# Tuning a helical minibinder against a gluconate 2-dehydrogenase subunit 3 family protein

The target was a gluconate 2-dehydrogenase subunit 3 family protein from Gammaproteobacteria, possibly one domain of it: MCETKMNRRDLIKNLATICGVAVANSMVSIPALASAKAFGEKQSGKSPTLFSGDNLAILRQICALTIPPTDTPGAAEVNCHLFIDHQLSTVYSSEQQQSAINVMSAINLASEEINKQSFVNADKTSQLALLSMLEASKAPFSETLRSDFKTIKGLIVFGYYTSQIGATKELTYLAVPGGFKGSVPLTTVGSAFSSKAYY

The starting design was an 88-residue, three-helix minibinder: QSLLDLFYELWILLMAQLFQAMFGNGGDGKEKLEAAMEAFERFKETFEEFLEENDDDDDDDDEEEIKALKKILKHMKKFLKHMKKLLQ

Folding the sequences together gives this model.
């Protein structure tokens, strides 16, 4: 008879069930989440962990082409390339990590062959044309590279919207009445929010 | 701790499952990907239902949290739209 409204505890239980996780006493204890959460805490260190500096620069440019800036920052400006580097280094197999490295290397090799420049030094029109070839599995790009590139683009989209969700969460904490009354200068919090990423 | 923190953790977990499925290019990778996308649709729909049932105006901290959850829902919808286009 009585169908109660979904409360906050019910929401979390239902969402956790969809994720395949049991919830006990309104607490979620998921060891796998610790790895993903640690990225946000170590954002200031921003050292590459999987990709070489050259491959990271290629990935950053792919981020910029995938979600360019508008009146809001794009994927490169929110450091999606660093997020992807961290995710790949911590929650993926060595085989998957090598597959991501192979995509970056193949892009650059094809750019040197076709455009006579490294990928990052080619102009934007040439970069886009090359990536379109990759998306279509045109030689020299294999279907395996096309598939792995699609996964890389998915990670860019994931990182970008995760950054937006993270920023929404942090701004809400600042807006809570009494939560930040006189305790933290705006410049201190501003430097945290002036960073281009909230993971 | 907070609802937003718990939601964020579950979002990360769901997305990790999705991308593990995408890298699984073996014979069952497509089926896992479809299941993960369906799980995300259910995740979004559950979130929408919560917001519809709790969209009453209130002058306490719940109002700010509900506003944040509505913004998060917009981001989730844009993510899903973008991913569906990507996976076509």
């Amino acid at each position: 008879m009585c169908e109660t409204k979904m409360n906050r505890r019910d929401l979390i239980k239902n969402l956790a069930t969809i994720c395949g996780v049991a919830v006990a006493n309104s607490m979620v204890s998921i060891p796998a989440l610790a790895s993903a959460k640690a990225f946000g805490e170590k954002q200031s260190g921003k050292s590459p962990t999987l990709f070489s500096g050259d491959n990271l620069a290629i990935l950053r440019q792919i981020c910029a082409l995938t979600i360019p800036p508008t009146d809001t920052p794009g994927a490169a400006e929110v450091n999606c390339h660093l997020f992807i580097d961290h995710q790949l280094s911590t929650v993926y197999s060595s085989e998957q990590q090598q597959s991501a490295i192979n995509v970056m290397s193949a892009i650059n090799l094809a750019s040197e062959e076709i455009n006579k420049q490294s990928f990052v030094n080619a102009d934007k029109t040439s970069q886009l044309a090359l990536l379109s070839m990759l998306e279509a599995s045109k030689a020299p790009f294999s279907e395996t590279l096309r598939s792995d590139f699609k996964t890389i683009k998915g990670l860019i989209v994931f990182g970008y919207y995760t950054s937006q969700i993270g920023a929404t969460k942090e701004l809400t904490y600042l807006a809570v009445p009494g939560g930040f009354k006189g305790s933290v200068p705006l410049t201190t919090v501003g430097s945290a929010f002036s960073s281009k990423a909230y993971y | 701790q907070s609802l937003l923190d718990l939601f964020y953790e579950l979002w990360i977990l769901l997305m990790a499952q999705l991308f593990q499925a995408m890298f699984g290019n073996g014979g069952d990778g497509k089926e896992k990907l479809e299941a993960a996308m369906e799980a995300f649709e259910r995740f979004k729909e559950t979130f929408e239902e919560f917001l519809e049932e709790n969209d009453d105006d209130d002058d306490d901290d719940d109002e700010e949290e509900i506003k944040a959850l509505k913004k998060i829902l917009k981001h989730m919808k844009k993510f899903l739209k973008h991913m569906k286009k990507l996976l076509q």

The site was mostly helical and largely hydrophobic. Binder helix 1 ran between two regions of the target, with I12, L15, C19 and L33 in one and L155, F158 and I165 in the other. Helix 2 covered the target's N-terminal stretch from K5 to C19, and helix 3 followed its surface from K150 to T172. The target's R8, K37 and K169 formed salt bridges with acidic binder residues.

All structures and changes in binding described here were computed, not measured. In each round, mutations were made in the parent sequence, the best binder up to that point, and judged against it.

## Round 1: M15F, Q20L, F50S

With M15F, Q20L and F50S, the binder was predicted to grip the target far less well. Binder F50 had lain against target M6, N7, R8 and L11, and serine kept none of that. Leucine at 20 gave up a hydrogen bond to the backbone of target V91, while phenylalanine at 15 reached target L155 as well as F158. Losing the ring at 50 was a plausible cause, though it was not isolated.

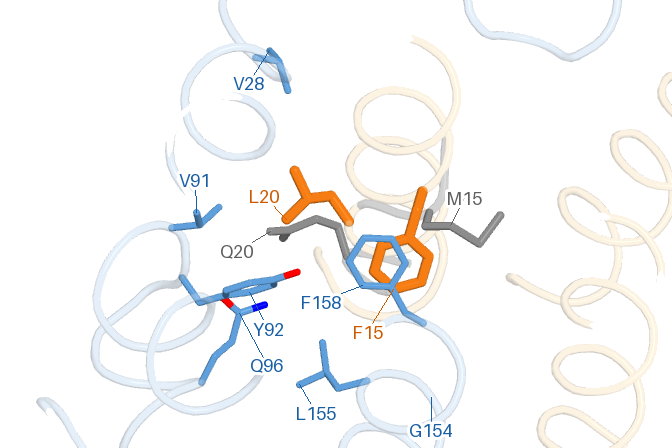
M15F and Q20L near target V91, Y92, L155 and F158, with old side chains in gray, new ones in orange and target residues in blue. In every panel, a dashed line is a polar contact in that particular model; the text follows the consensus of the predictions, so the two can differ.

## Round 2: N25D

The predicted effect of N25D on affinity was detrimental. This binder loop residue only grazed target D148, before and after. A new negative charge near that aspartate may have been repulsive, but the contacts alone did not explain the loss.

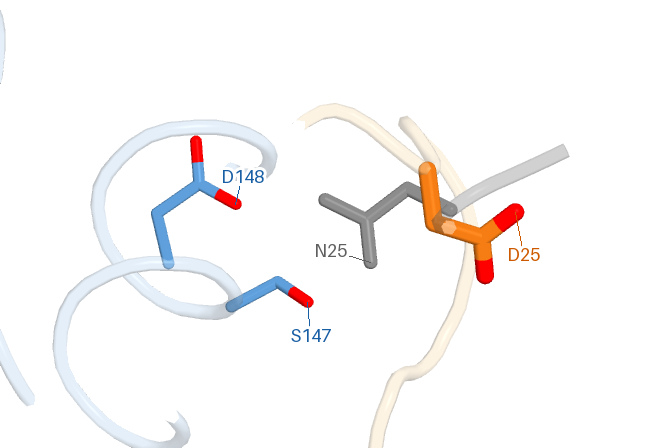
N25D beside target S147 and D148.

## Round 3: L10E, M15R, K71E

For modelled binding, L10E, M15R and K71E together were very harmful. Binder L10 had nestled among target I12, L15, A16 and C19, binder M15 against target F158, and binder K71 against target T168. The variant could not be placed reliably, so its contacts were unknown. Putting charges into two hydrophobic patches was the likely problem.

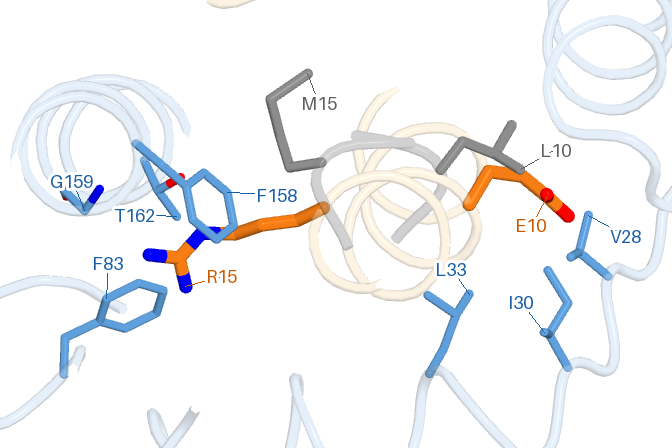
M15R and L10E, with the variant laid onto the parent's pose, and target V28, L33, F158 and T162.

## Round 4: F19N

F19N was expected to raise affinity for the target. The phenylalanine had touched target G154, L155 and F158, and the smaller asparagine kept the last two. Nearby, binder M22 gained target G154, although binder F23 lost target L88. Perhaps the ring had been too bulky here, and removing it let the helix settle. F19N was carried forward in the parent sequence.

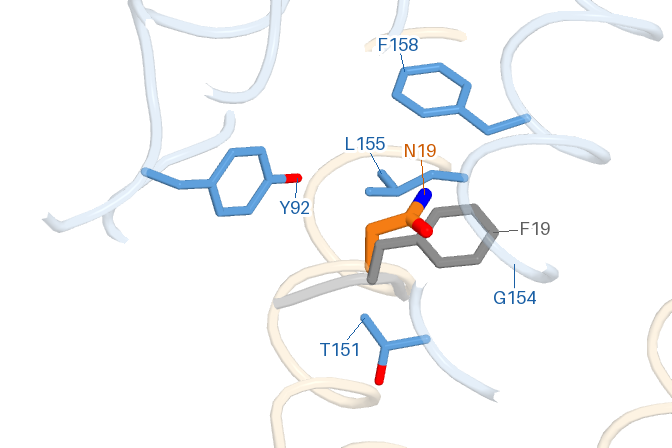
F19N among target G154, L155 and F158.

## Round 5: F43V

The F43V variant was predicted to bind more weakly than the parent sequence. Phenylalanine had rested on target L15 and C19, whereas valine met L15 and I18. A short, β-branched side chain probably filled this space less well, and valine is also a poorer helix former.

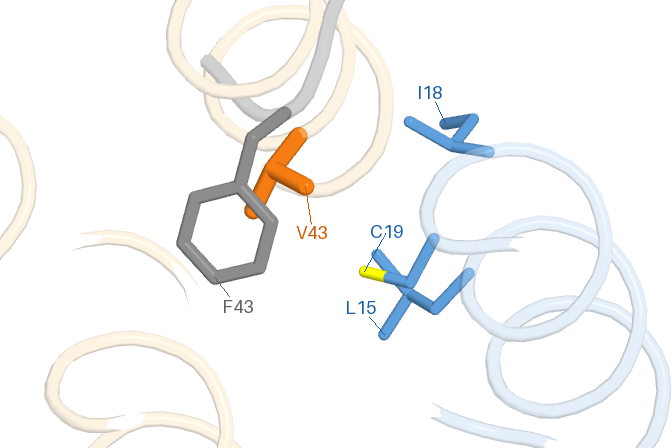
F43V against target L15, I18 and C19.

## Round 6: D5K, E9D, E65D

The D5K, E9D and E65D variant bound less strongly in the prediction. The shortened acids at 9 and 65 kept their salt bridges to target K37 and R8. Binder D5, however, had paired with target K169 and hydrogen-bonded to target Y173, and lysine found no lasting partner there. That made the charge reversal the leading suspect.

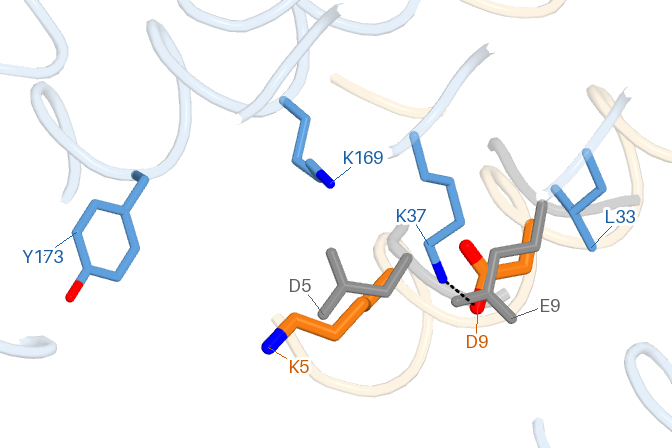
E9D and D5K with target L33, K37, K169 and Y173.

## Round 7: I12L

With I12L, the binder's modelled grip on the target loosened. Isoleucine had bridged target A32, L33 and A36 on one side and F158 and T162 on the other. Leucine touched only target L33 and K37. Since the two are isomers, this pocket seemed to select for branching as well as hydrophobicity.

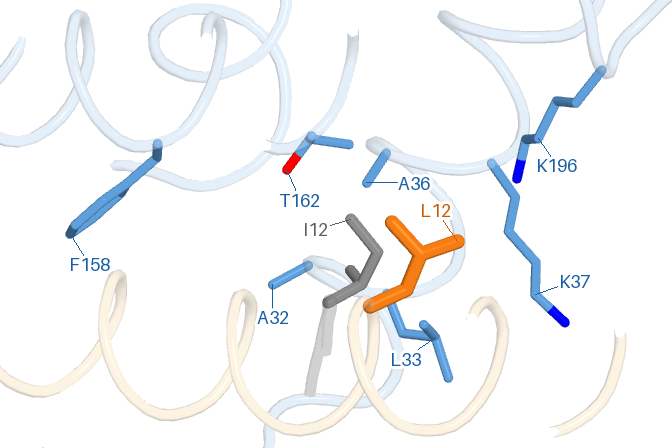
Binder I12L among target L33, A36, K37, F158 and T162.

## Round 8: L3N

The computed effect of L3N on affinity was unfavorable. Leucine had packed against target R8, L11 and I12, while asparagine merely brushed I12. A polar amide was presumably poor cover for this largely nonpolar patch.

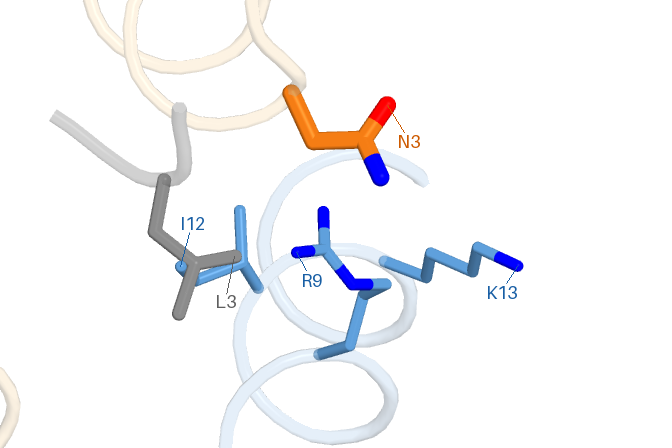
L3N near target R9, I12 and K13, with the old binder laid onto the new pose.

## Round 9: L6W, E9Q, T46I

For predicted binding, L6W, E9Q and T46I were severely damaging. Glutamine at 9 lost the salt bridge to target K37 and hardly reached target L33. Tryptophan at 6 still met only target I12, while isoleucine at 46 added target N14 and I18 to M6 and L15. The lost charge or the added bulk could have been responsible, and the wider contact at 46 did not rescue the variant.

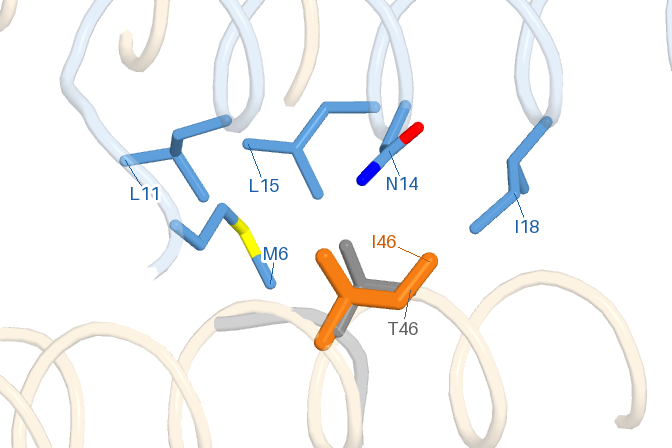
T46I against target M6, N14, L15 and I18.

## Round 10: E9L, F43Y, E49I

E9L, F43Y and E49I were expected to lower affinity sharply. Leucine at 9 could not form the salt bridge to target K37. Tyrosine at 43 kept target L15 but lost C19, and isoleucine at 49 stayed on target M6. A second large loss involving binder E9 suggested that its charge mattered, although other mutations accompanied it both times.

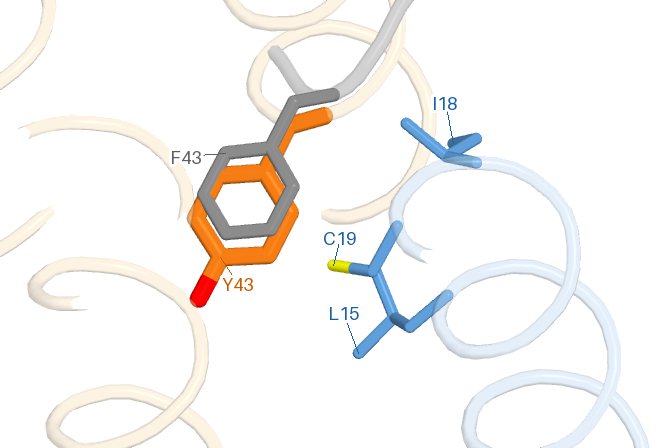
F43Y against target L15, I18 and C19.

## Round 11: L3I, E9D, L13M

The L3I, E9D and L13M variant showed predicted binding on par with the parent sequence. Isoleucine at 3 held target R8 and I12 but not L11, and aspartate at 9 preserved the bridge to target K37. Methionine at 13 retained target L33 and its backbone hydrogen bond to target S29, while releasing V23 and I30. Each mutation conserved its position's chemistry, which may explain the tolerance. None was kept.

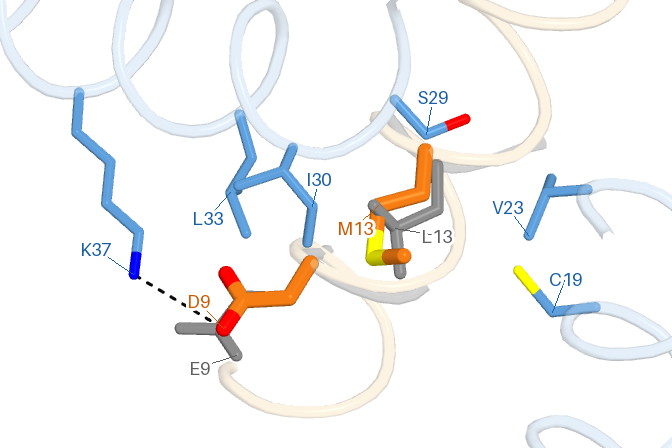
L13M and E9D with target S29, I30, L33 and K37.

## Round 12: F43M

The F43M variant was computed to bind about as strongly as the parent sequence, which stayed unchanged. Methionine kept target L15 and lost C19, while binder F47 picked up target L11 and L15. Valine had produced similar shifts yet fared worse, so the contacts did not explain the difference. Methionine's length or helix preference may have.

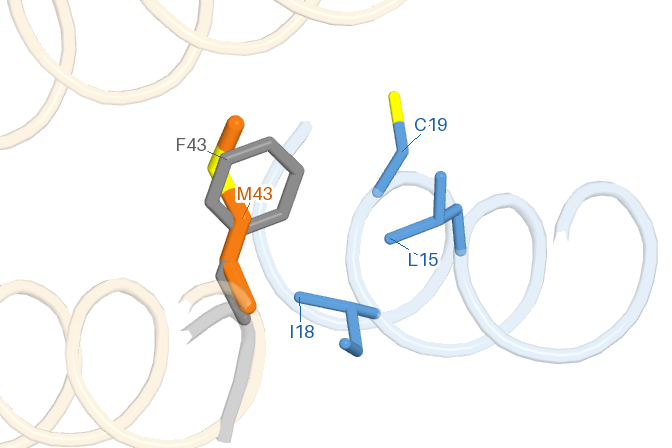
F43M against target L15, I18 and C19.

## Round 13: L6V

With L6V, the binder was predicted to hold the target less tightly. Both side chains touched target I12, but farther along the helix, binder I12 lost target A36 and T162. The shorter valine may have altered how helix 1 was seated.

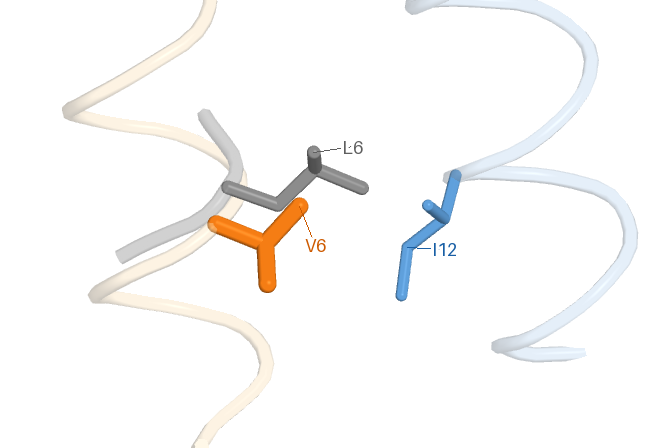
L6V beside target I12.

## Round 14: Q17E, E53Q, H75I

The predicted effect of Q17E, E53Q and H75I on affinity was beneficial. Binder Q17 had leaned on target A22 and S26, whereas glutamate packed against V23 and hydrogen-bonded to S26. Glutamine at 53 still touched target K5 and bonded to the backbone of target M6, though a backbone hydrogen bond to K5 disappeared.

Binder H75 had met only target Q164, and isoleucine extended this to Y161 and I165. Better hydrophobic cover there and the new hydrogen bond at 17 were both plausible contributors, but neither was tested alone. All three mutations joined F19N in the parent sequence.

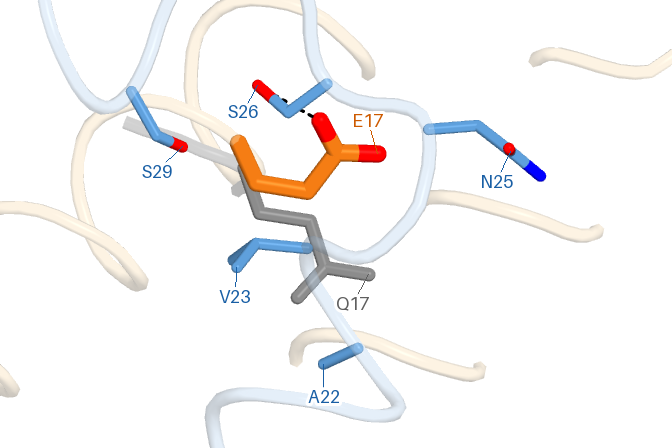
Q17E near target A22, V23 and S26.

## Round 15: F23M, K32R, F50Y

For modelled binding, F23M, K32R and F50Y were essentially inconsequential, and they were not kept. Methionine at 23 retained target Y92, Q96 and T151 and added L155. Binder position 32 made no stable contact either way. Tyrosine at 50 covered target M6, N7, R8 and L11 just as phenylalanine had, suggesting that either ring could serve.

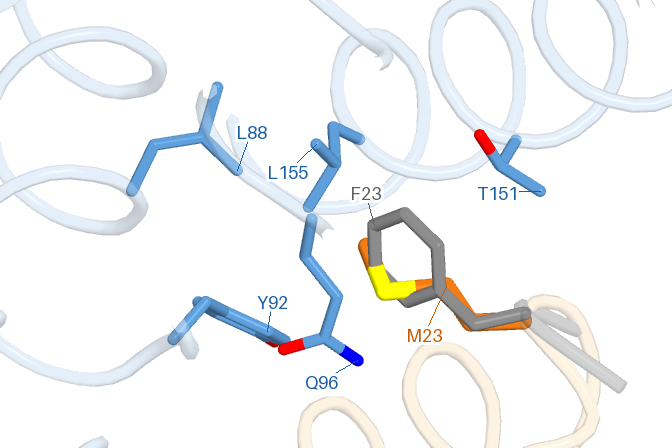
F23M among target Y92, Q96, T151 and L155.

## Round 16: M22I, N25Q, F50Y

M22I, N25Q and F50Y were expected to leave affinity roughly intact. Isoleucine at 22 kept target K150 and T151 but lost G154. Binder residue 25 traded a glancing touch on target Q96 for one on K150, and tyrosine at 50 again reproduced the ring's contacts. These shifts were apparently too small to matter, and the parent sequence stood.

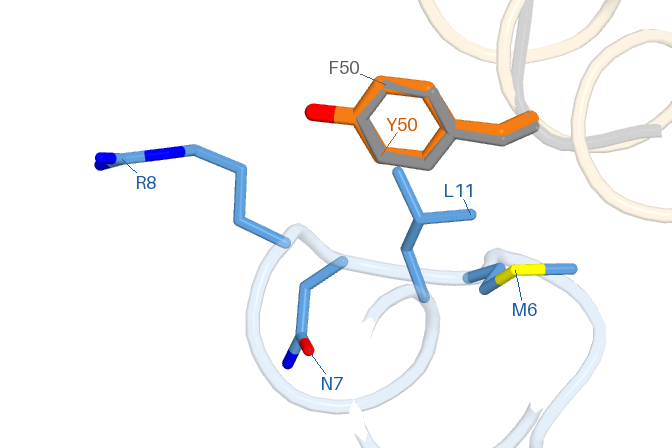
F50Y over target M6, N7, R8 and L11.

## Round 17: F23M

The F23M variant had predicted binding comparable to the parent sequence and was not adopted. Methionine again added target L155 to Y92, Q96 and T151. Seen in isolation, the mutation suggested that this pocket accepted a flexible hydrophobic chain as readily as a ring.

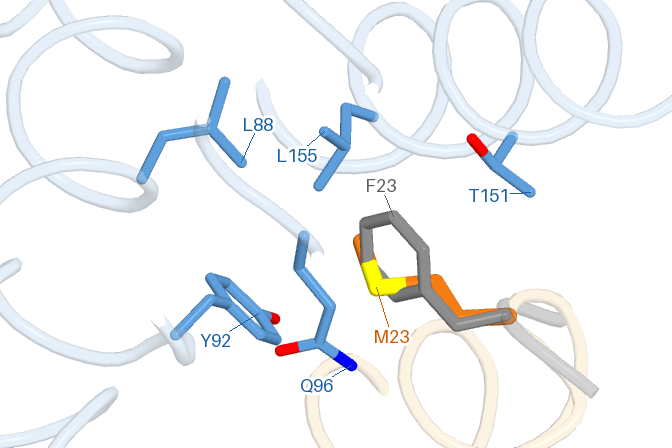
F23M with target L88, Y92, Q96, T151 and L155.

## Round 18: F7I, F23M, L86V

The F7I, F23M and L86V variant was modelled as binding about as strongly as the parent sequence. Isoleucine at 7 kept target L15 but lost I165, which binder I72 picked up. Valine at 86 kept target K153 but lost K150, and methionine at 23 behaved as before. Smaller hydrophobic residues seemed tolerable in this combination, but the mutations were not retained.

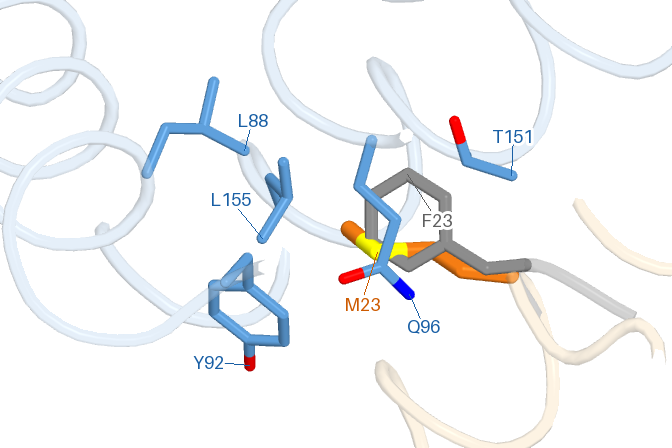
F23M surrounded by target Y92, Q96, T151 and L155.

## The final design

The best design came from round 14 and carried Q17E, F19N, E53Q and H75I: QSLLDLFYELWILLMAELNQAMFGNGGDGKEKLEAAMEAFERFKETFEEFLEQNDDDDDDDDEEEIKALKKILKIMKKFLKHMKKLLQ

It was predicted to bind far better than the starting design, with a confidently modelled interface. In this complex, binder N19 also hydrogen-bonded to the backbone of target L155, another possible reason that asparagine suited the position.

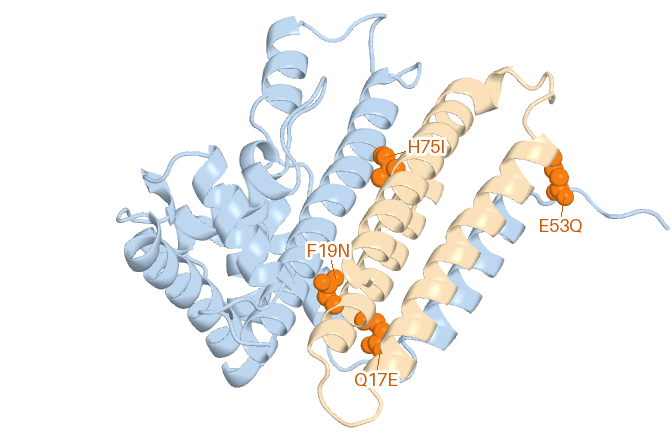
The final complex, with the target in pale blue, the binder in pale orange and the side chains of Q17E, F19N, E53Q and H75I as orange spheres.

## What this target wants from a binder

The predictions favored a closely fitted hydrophobic face on binder helix 1. That meant an aliphatic residue at 3, leucines at 6 and 10 against the target's N-terminal helix, and isoleucine at 12 between target L33 and F158. They also favored acids at binder positions 5 and 9, facing target K169 and K37. Asparagine in place of phenylalanine at 19 was the only gain traced to a single mutation, while binder E17, Q53 and I75 were favored as a set.

On helix 2, the predictions supported phenylalanine or methionine at 43 against target L15, and an aromatic ring at 50 over target M6 to L11. Binder position 23 accepted phenylalanine or methionine, and positions 7, 13, 22 and 86 tolerated other hydrophobic residues in the combinations tried.

The predictions argued against valine at 6 or 43, leucine at 12, asparagine at 3 and aspartate at 25. Less directly, since these came in groups, they argued against placing charges at 10 and 15, removing the acids at 5 and 9, and stripping the ring from 50.